The target is a putative aspartyl protease family protein from Medicago truncatula.

Target sequence: MVRSSPFKIRYVTDVVSLATQISKKFSYCMGSLTDKDYDYNQLILGEEAYLAGDTTPFQVYNGVNHVTMEGISIGQKSLDIAPGTFKMKNNVNDVYELLCKEVRNLFQRLKFQEVRLQGSPWALCYFGSVSRDLKGFPVVTFYFAGGAVIGLDTLNFFVQAKDDVFCMSVHPSHDLSVIGLLAQQSYNVGYDKDKGLIYIESIDCQLLSS

Starting minibinder sequence: MKIKYIKLKIPGGGSPEELFDLLLSDLKDMIRRIIEEAEKFLKSLKGSSSRKKEKQIIYKFEKNGKNFTLIADVRPES

In silico complex, binder last:
């Protein structure tokens, strides 16, 4: 079972453990994971990894890359997170619960109907269509130490779970939550393990193809 | 002896869950095979100055109806 966690990027972590056989650098750029015609998604291990853009420090703990998150905003509204919440492991669920509260408040104002999925009762889901019904939903922005940011539009922040049900892509974990590959679409993410830095740049992945 | 890079081209379409399962379950084995083939290639170059000292290893494979390409560029250390 894959578990979600804040402050770590899990989906490529196991592949990264093999990167030490060729280089301590890797990068990935996922332009679209859902478009069948998109041909420029790529993962690069080694010296030709693309390392550019904003940086944020990371540390490896139990084989997983951890970053320090400093804030979350929904549109222009910064979430009211207690000081020190991001620095304390025991407060991970408080951040997820606050995010859920703010998203739930927004959808109540927009008159969306919450639904509980059989088989995924933990997921925050609503009746509707991401592509049709969420025009004007604000960008959700994650802020990291060192000034790096990731802005998530509706296609990154939500997933269409059924024909008429969509869900938030961030999930709780009994340990941690993870920013997944869907949330990182349209960004190149590079790792330099010697410098302990993650590089983040919004870019068209086609520009990295040769 | 050195592998300069390993590149995986990942097709679009399908669910993120299926892609994630592929990346965890299958990719590790494919990368290990490429590393083994790269080591064999580099051993075969021992004592030859007239042969090409670079090789590109390409694995094309299908998983869940999607076509993937895994490319490695291998050269000796100078």
């Amino acid at each position: 079972m894959v578990r979600s966690s804040p402050f770590k990027i899990r989906y490529v972590t196991d592949v990264v453990s093999l990167a030490t056989q060729i280089s301590k650098k890797f990068s990935y750029c996922m332009g679209s994971l859902t478009d069948k015609d998109y041909d420029y998604n790529q993962l690069i291990l080694g010296e030709e990894a693309y390392l550019a853009g904003d940086t944020t420090p990371f540390q490896v703990y139990n084989g997983v890359n951890h970053v320090t998150m400093e804030g979350i905003s929904i549109g222009q509204k910064s979430l009211d997170i207690a000081p020190g919440t991001f620095k304390m492991k025991n407060n991970v669920n408080d951040v997820y619960e606050l995010l859920c509260k703010e998203v739930r408040n927004l959808f109540q104002r927009l008159k969306f109907q919450e639904v509980r999925l059989q088989g995924s009762p933990w997921a925050l889901c609503y009746f509707g269509s991401v592509s049709r019904d969420l025009k004007g939903f604000p960008v959700v922005t994650f802020y990291f130490a060192g000034g790096a940011v990731i802005g998530l539009d509706t296609l990154n922040f939500f997933v269409q779970a059924k024909d008429d049900v969509f869900c938030m892509s961030v999930h709780p974990s009994h340990d941690l939550s993870v920013i997944g590959l869907l949330a990182q679409q349209s960004y190149n993410v590079g790792y330099d393990k010697d410098k302990g830095l993650i590089y983040i740049e919004s870019i068209d992945c086609q520009l990295l193809s040769s | 002896m050195k592998i300069k890079y390993i590149k995986l081209k990942i097709p679009g379409g399908g669910s993120p869950e299926e892609l994630f399962d592929l990346l965890l379950s299958d990719l590790k084995d494919m990368i290990r095979r490429i590393i083994e083939e790269a080591e064999k290639f580099l051993k075969s170059l021992k004592g030859s100055s007239s042969r090409k000292k670079e090789k590109q290893i390409i694995y094309k494979f299908e998983k869940n109806g999607k076509n993937f390409t895994l490319i490695a560029d291998v050269r000796p250390e100078s």

All structures and effects on binding described here are computed predictions, not laboratory measurements.

Each mutant is made from, and compared with, the best design so far, called the template. The first carries K9→R, S25→N and K28→I. Binder K9 grazes target N41, while in the binder's helix S25 has no lasting contact and K28 rests on target L18. Swap in these three and the design ends up a weaker predicted binder. Binder I28 touches target D14 and L18, but the binder's first strand loses a salt bridge to target E48 and packing on target L45, which may outweigh that addition.

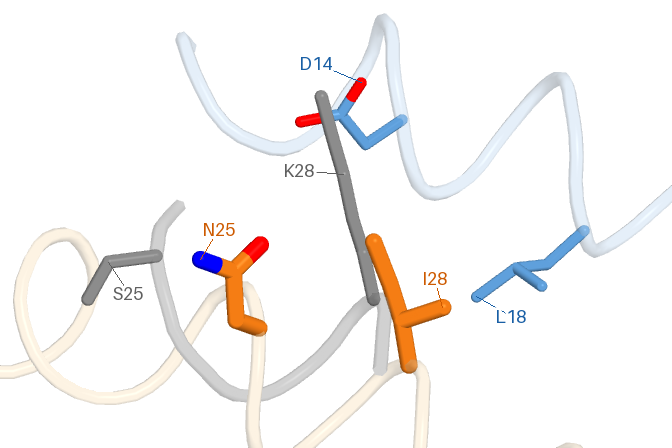
Binder K28→I and S25→N with target D14 and L18; old side chains are gray, new ones orange and target residues blue. Only one of the repeated predictions is pictured each time, with dashes for its possible hydrogen bonds; some don't hold up in repeat predictions, and the text doesn't count them.

The next mutant pairs P11→K with L27→F. Binder P11, in a loop, brushes target Y38 and N41, and binder L27, in the helix, leans on target V15. In this variant, the predicted interaction is greatly weakened. No reliable bound structure emerges. Lost loop rigidity and crowding by the aromatic ring are both possible causes.

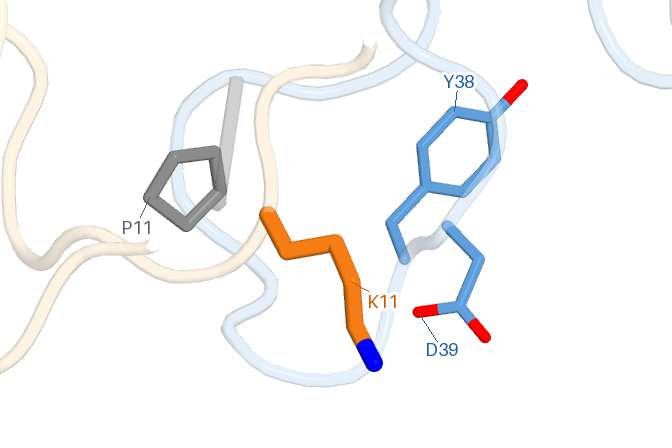
Binder P11→K with target Y38 and D39.

I3→M and L27→H change a strand residue with no lasting target contact and the leucine against target V15. With these mutations, the predicted affinity falls. The binder's placement is uncertain, though a polar histidine plausibly suits valine less well than leucine does.

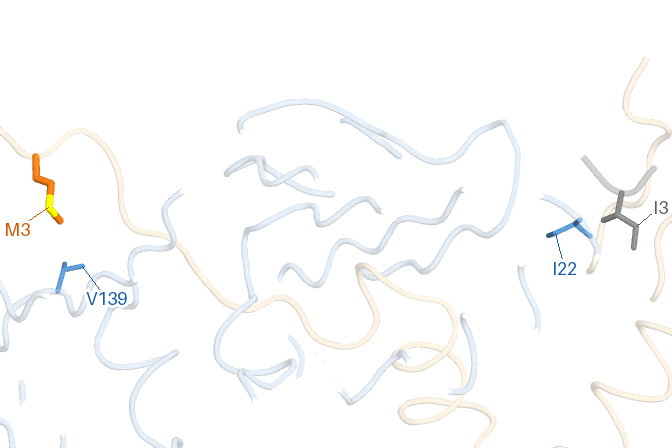
Binder I3→M, overlaid on the template's pose, with target I22 and V139.

I3→S comes with I10→N. Binder I3 makes no steady target contact, whereas loop residue I10 nestles against target M30 and N41 and hydrogen-bonds to the latter through its backbone. Swap in both and the modelled binding ends up far weaker. There is no dependable pose, but two polar replacements may remove hydrophobic packing from both the binder's fold and the interface.

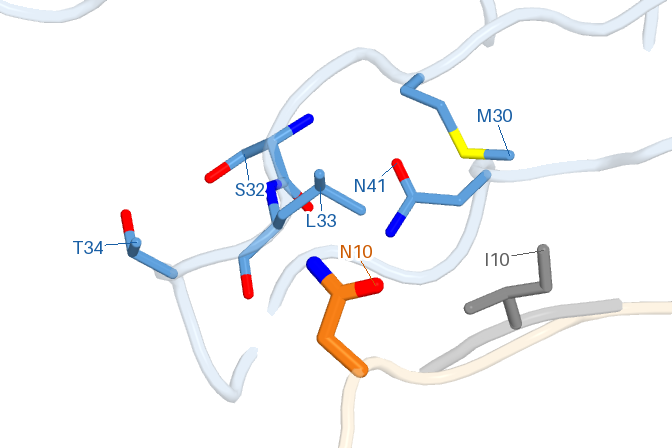
Binder I10→N, overlaid on the template's pose, with target M30, L33 and N41.

K7→Y and P11→I replace the strand lysine lying on target I44 and the proline near target Y38. In this mutant, the computed interaction is much weakened. The complex is too uncertain to show why, although this is another poor result that includes losing the proline.

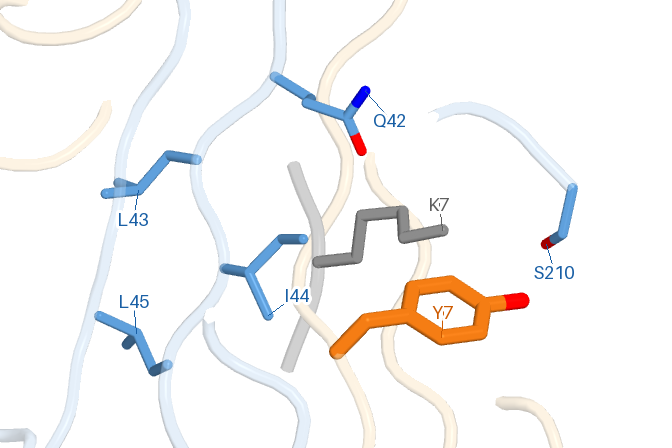
Binder K7→Y, overlaid on the template's pose, with target Q42, I44 and S210.

Among the sites of I3→A, L19→M and I35→A, only binder L19, in the helix, has a steady partner, target L33. With all three mutations, the expected affinity falls sharply. No trustworthy contacts are available, but trimming two isoleucines to alanine could hollow out the binder's own core.

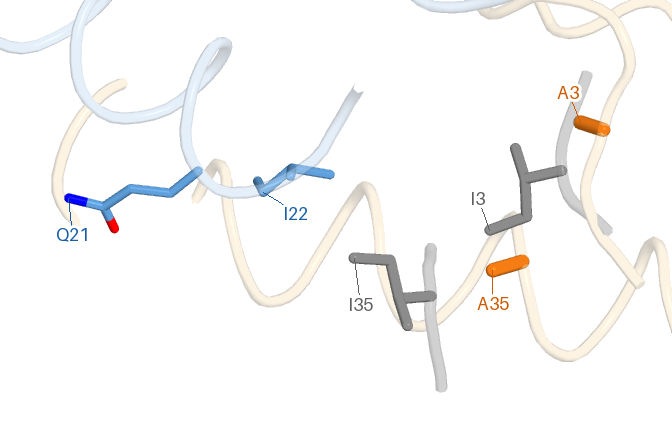
Binder I3→A and I35→A with target Q21 and I22.

Another mutant combines I6→P, P11→I and I35→V. Binder I6 holds target L45 by both side-chain packing and backbone hydrogen bonding, while binder P11 and I35 touch little or nothing. Swap these in and the design ends up a far weaker predicted binder. Its position is unresolved. Proline has no amide hydrogen and fits strands poorly, so disrupted strand pairing is a likely contributor.

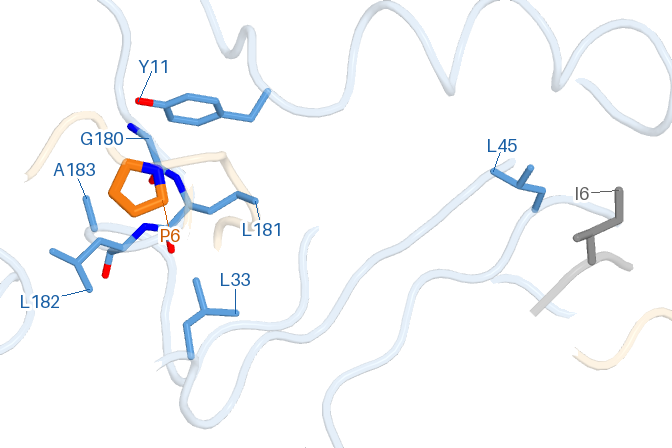
Binder I6→P, overlaid on the template's pose, with target Y11, L45 and L181.

K7→R and L27→I alter the residues resting on target I44 and V15, respectively. In this variant, the modelled interaction is weakened. Binder R7 keeps target I44 and adds hydrogen bonds to target Q42 and the backbone of target L208, but binder I27 has no steady contact. The cost therefore probably lies at position 27, where side-chain shape seems to matter.

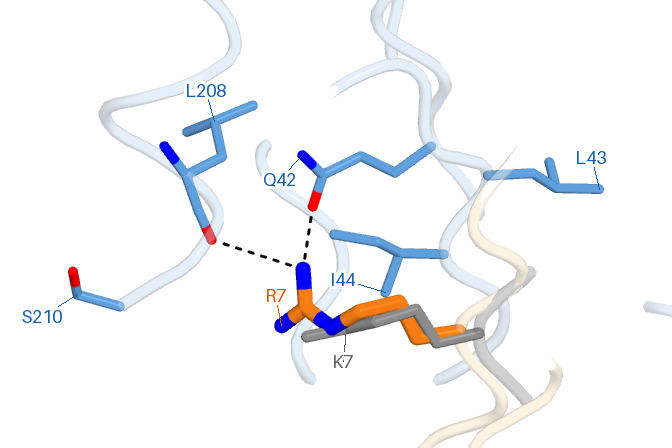
Binder K7→R with target Q42, I44 and L208.

K7→L and I10→N change the lysine on target I44 and the isoleucine on target M30 and N41. With this pair, the predicted affinity falls steeply. No convincing pose results. Both mutants containing N10 fare badly, suggesting a need for a hydrophobic side chain there, though neither isolates it.

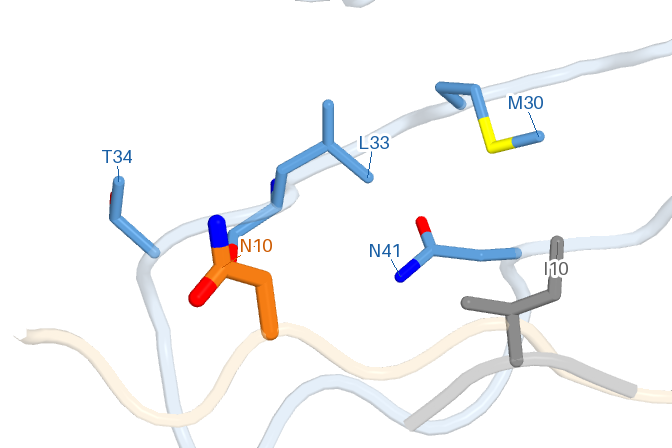
Binder I10→N, overlaid on the template's pose, with target M30, T34 and N41.

K4→L and K9→A remove two positive charges from the first strand. Binder K4 pairs with the backbone of target E47 and forms a salt bridge with target E48; binder K9 skims target N41. Swap in both and the computed binding ends up weaker. Binder L4 retains the backbone bond but cannot form the salt bridge, the likeliest reason for the decline.

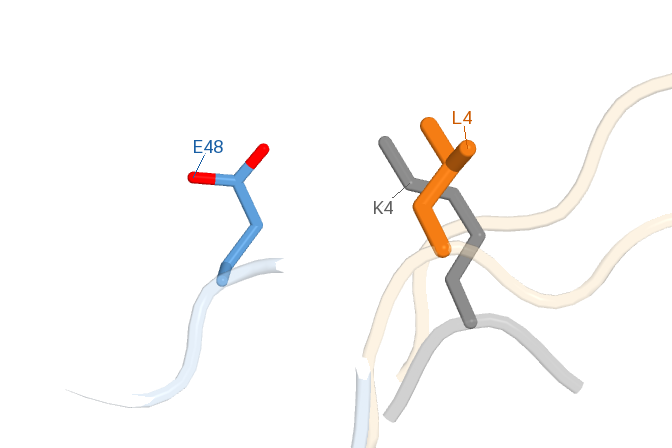
Binder K4→L with target E48.

Y5→S and L24→E replace a strand tyrosine lying against target E48 and a helix leucine against target D14. In this mutant, the predicted interaction is strengthened, and it becomes the template. Binder S5 hydrogen-bonds to target E48, which also gains a salt bridge from binder K7. These polar contacts may outweigh two like-charge pairings: binder E24 near target D14, and binder D73 near target E48.

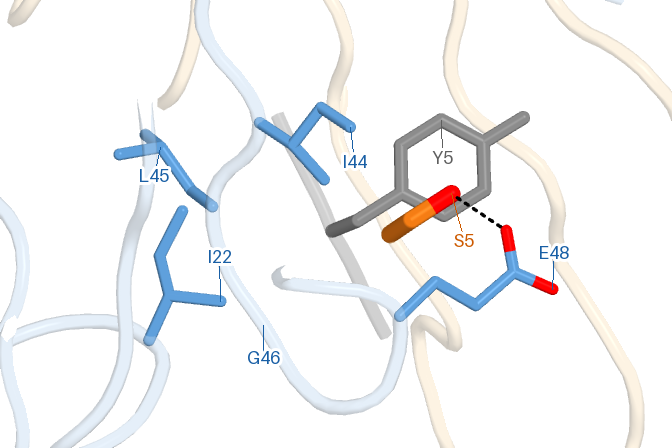
Binder Y5→S with target I44, G46 and E48.

F20→M and L23→F both lie in the helix, where binder F20 contacts target Y11 and L181, and binder L23 only just reaches target V15 and L43. With these mutations, the expected affinity rises, and both are carried forward. Binder M20 settles against target R10 and L181, binder F23 takes over target Y11, and binder E24 is no longer close to target D14. Moving the aromatic ring by a helical turn may give a better fit.

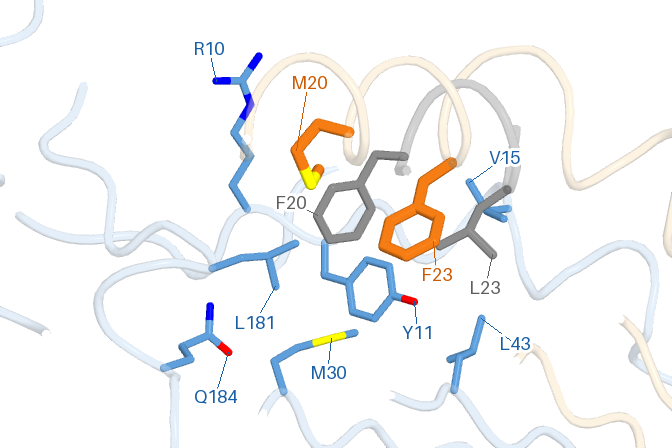
Binder F20→M and L23→F with target R10, Y11, V15 and L181.

S5→I and I6→F change the serine bonded to target E48 and the isoleucine now touching target I22 and L45. Swap these in and the design ends up a much weaker predicted binder. It cannot be placed reliably. Isoleucine lacks serine's hydroxyl, and phenylalanine may be too bulky between the paired strand and its neighbors.

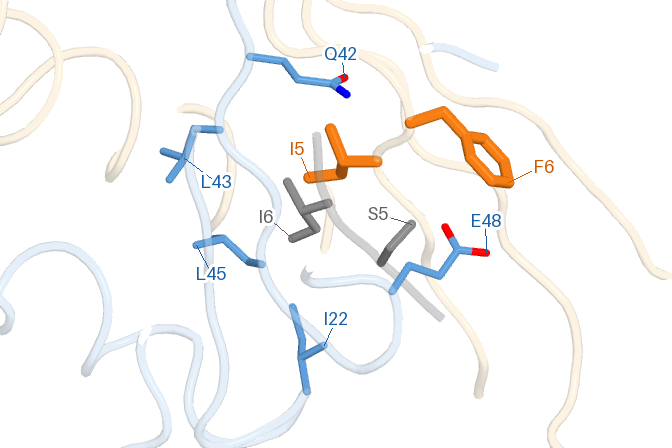
Binder I6→F and S5→I, overlaid on the template's pose, with target I22, L45 and E48.

K2→N, I6→A and F23→R affect a glancing contact with target E47, the packing on target I22 and L45, and the ring against target Y11, respectively. In this variant, the modelled interaction is greatly weakened. The binder shifts: its A6 keeps only the backbone bond, its N2 and R23 find no steady partners, and its K28 leaves target L18. Lost hydrophobic packing probably outweighs new contacts with target L43 and L182.

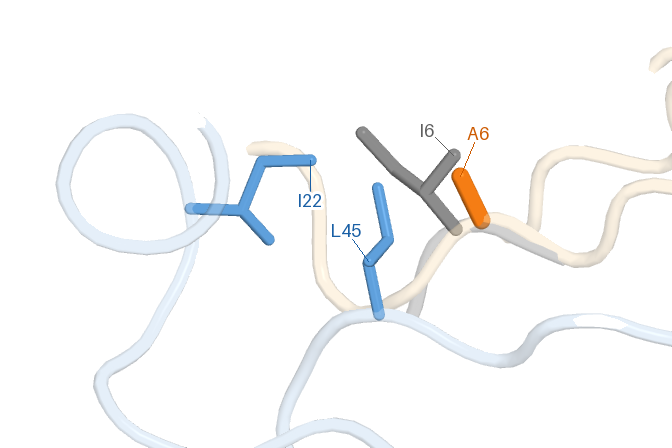
Binder I6→A with target I22 and L45.

I10→V, G13→A and E39→P come together. Binder I10 touches target M30, N41 and Q42, binder G13 bonds to the backbone of target L33, and binder E39 brushes target Q21. With this set, the predicted affinity falls. Binder V10 keeps its hydrogen bonds but packs only against target M30, and binder A13 bonds to target T34 instead. Reduced packing, an altered loop or proline in the helix could each be responsible.

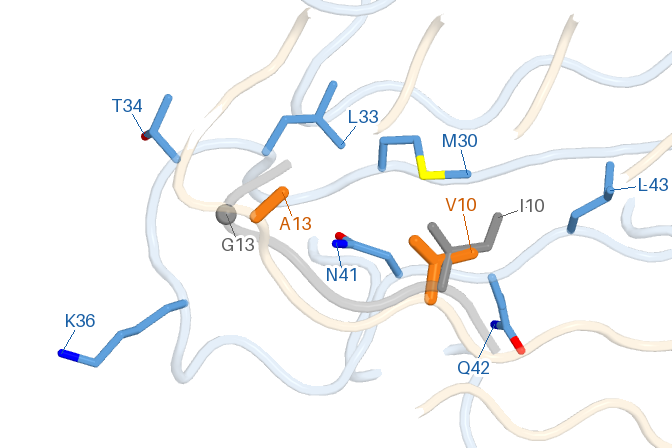
Binder I10→V and G13→A with target M30, L33, T34 and N41.

K7→R, K9→R and R75→K all preserve charge. Binder K7 contacts target I44 and E48, binder K9 grazes target N41 and Q42, and binder R75, on the third strand, forms a salt bridge with target E47. In this mutant, the computed interaction is strengthened, making it the template. Binder R7 hydrogen-bonds to target Q42, and binder R9 to the backbone of target D39. Binder K75 pairs with target E48, while binder K4 switches to target E47. Arginine's reach probably helps, but each arginine also appeared in an earlier, poorer mutant, so context seems to matter.

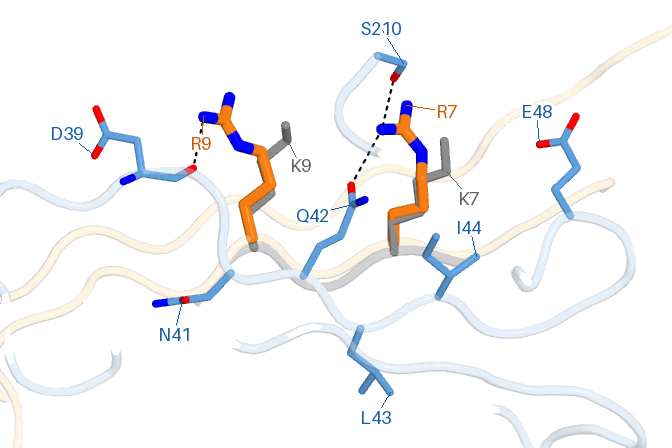
Binder K7→R and K9→R with target D39, Q42, I44 and E48.

L8→I and F61→A change a residue paired with the backbone of target L43 and a second-strand residue with no lasting target contact. Swap in both and the expected binding ends up weaker. Binder I8 keeps the backbone bond, but the pose moves and, despite some new contacts, binder K2 and K4 lose their salt bridges to target E47. Altered packing within the binder may underlie the shift.

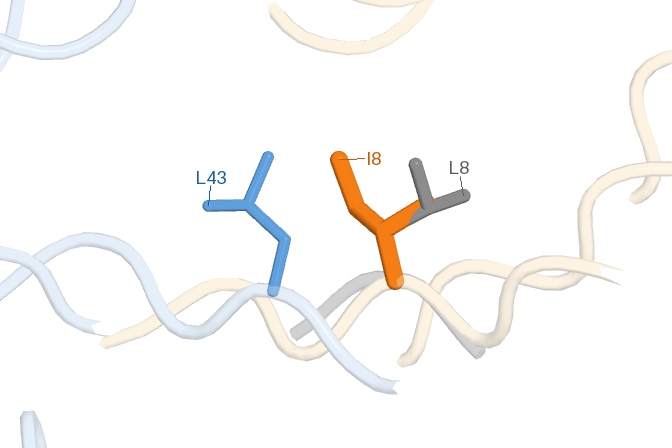
Binder L8→I with target L43.

L19→W and K28→I replace helix residues that now rest on target L181 and L18, respectively. With these mutations, the predicted affinity falls a long way. The binder repositions, with its W19 on target L33 and its I28 on target D14 and V15, and some strand and loop contacts to target E47, N41 and L33 disappear. The new helix contacts may pull the rest out of alignment.

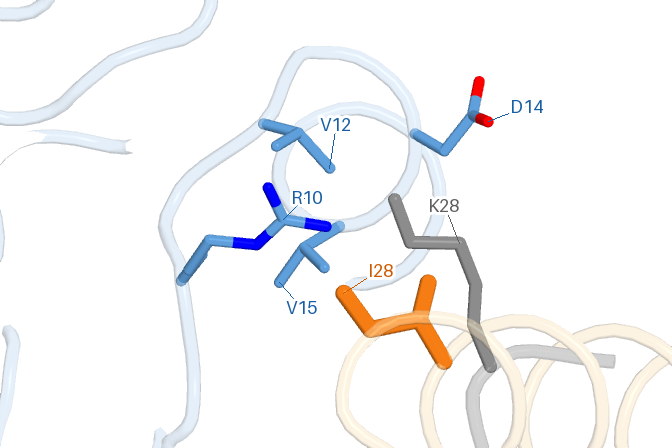
Binder K28→I, with the template overlaid on the new pose, beside target D14 and V15.

The best design overall carries Y5→S, K7→R, K9→R, F20→M, L23→F, L24→E and R75→K. It is predicted to bind far better than the starting design, and its interface is modelled with confidence.

Final sequence: MKIKSIRLRIPGGGSPEELMDLFESDLKDMIRRIIEEAEKFLKSLKGSSSRKKEKQIIYKFEKNGKNFTLIADVKPES

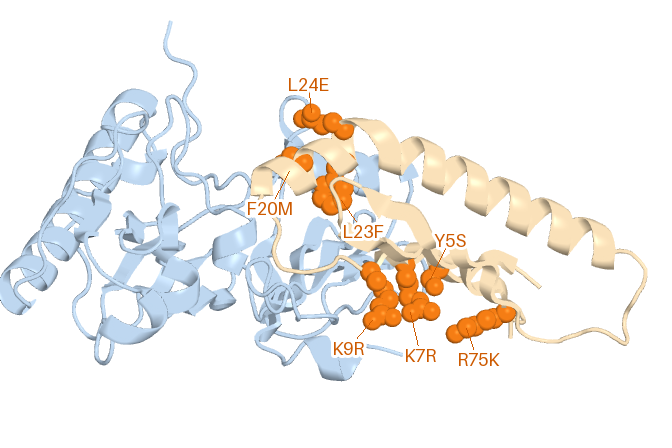
The final complex, with the target pale blue, the binder pale orange and the mutated side chains as orange spheres.

The predictions favor a binder strand whose positions 4, 6 and 8 pair with the backbone of target E47, L45 and L43. Acidic target E47 and E48 suit binder lysines at 2, 4 and 75 and a small hydrogen-bonding serine at 5, while binder arginines at 7 and 9 reach target Q42 and D39. Isoleucines at binder 6 and 10 cover target L45 and M30, and the binder's loop is best left with P11 and the glycines that bond to target L33, D35 and Y38. In the helix, the favored arrangement includes binder M20 and puts binder P16, L19 and F23 on target L182, L181 and V15, with binder L27 and K28 on target L18. Binder E24 and D73 end up near like charges and may merely be tolerated.

Since mutations always came in groups, these preferences are inferences. The predictions argue against proline in the pairing strand, resizing binder I6, polar side chains at binder 10, 23 or 27, isoleucine at binder 28, and cutting the binder's large hydrophobic residues to alanine, even those that make no steady contact with the target.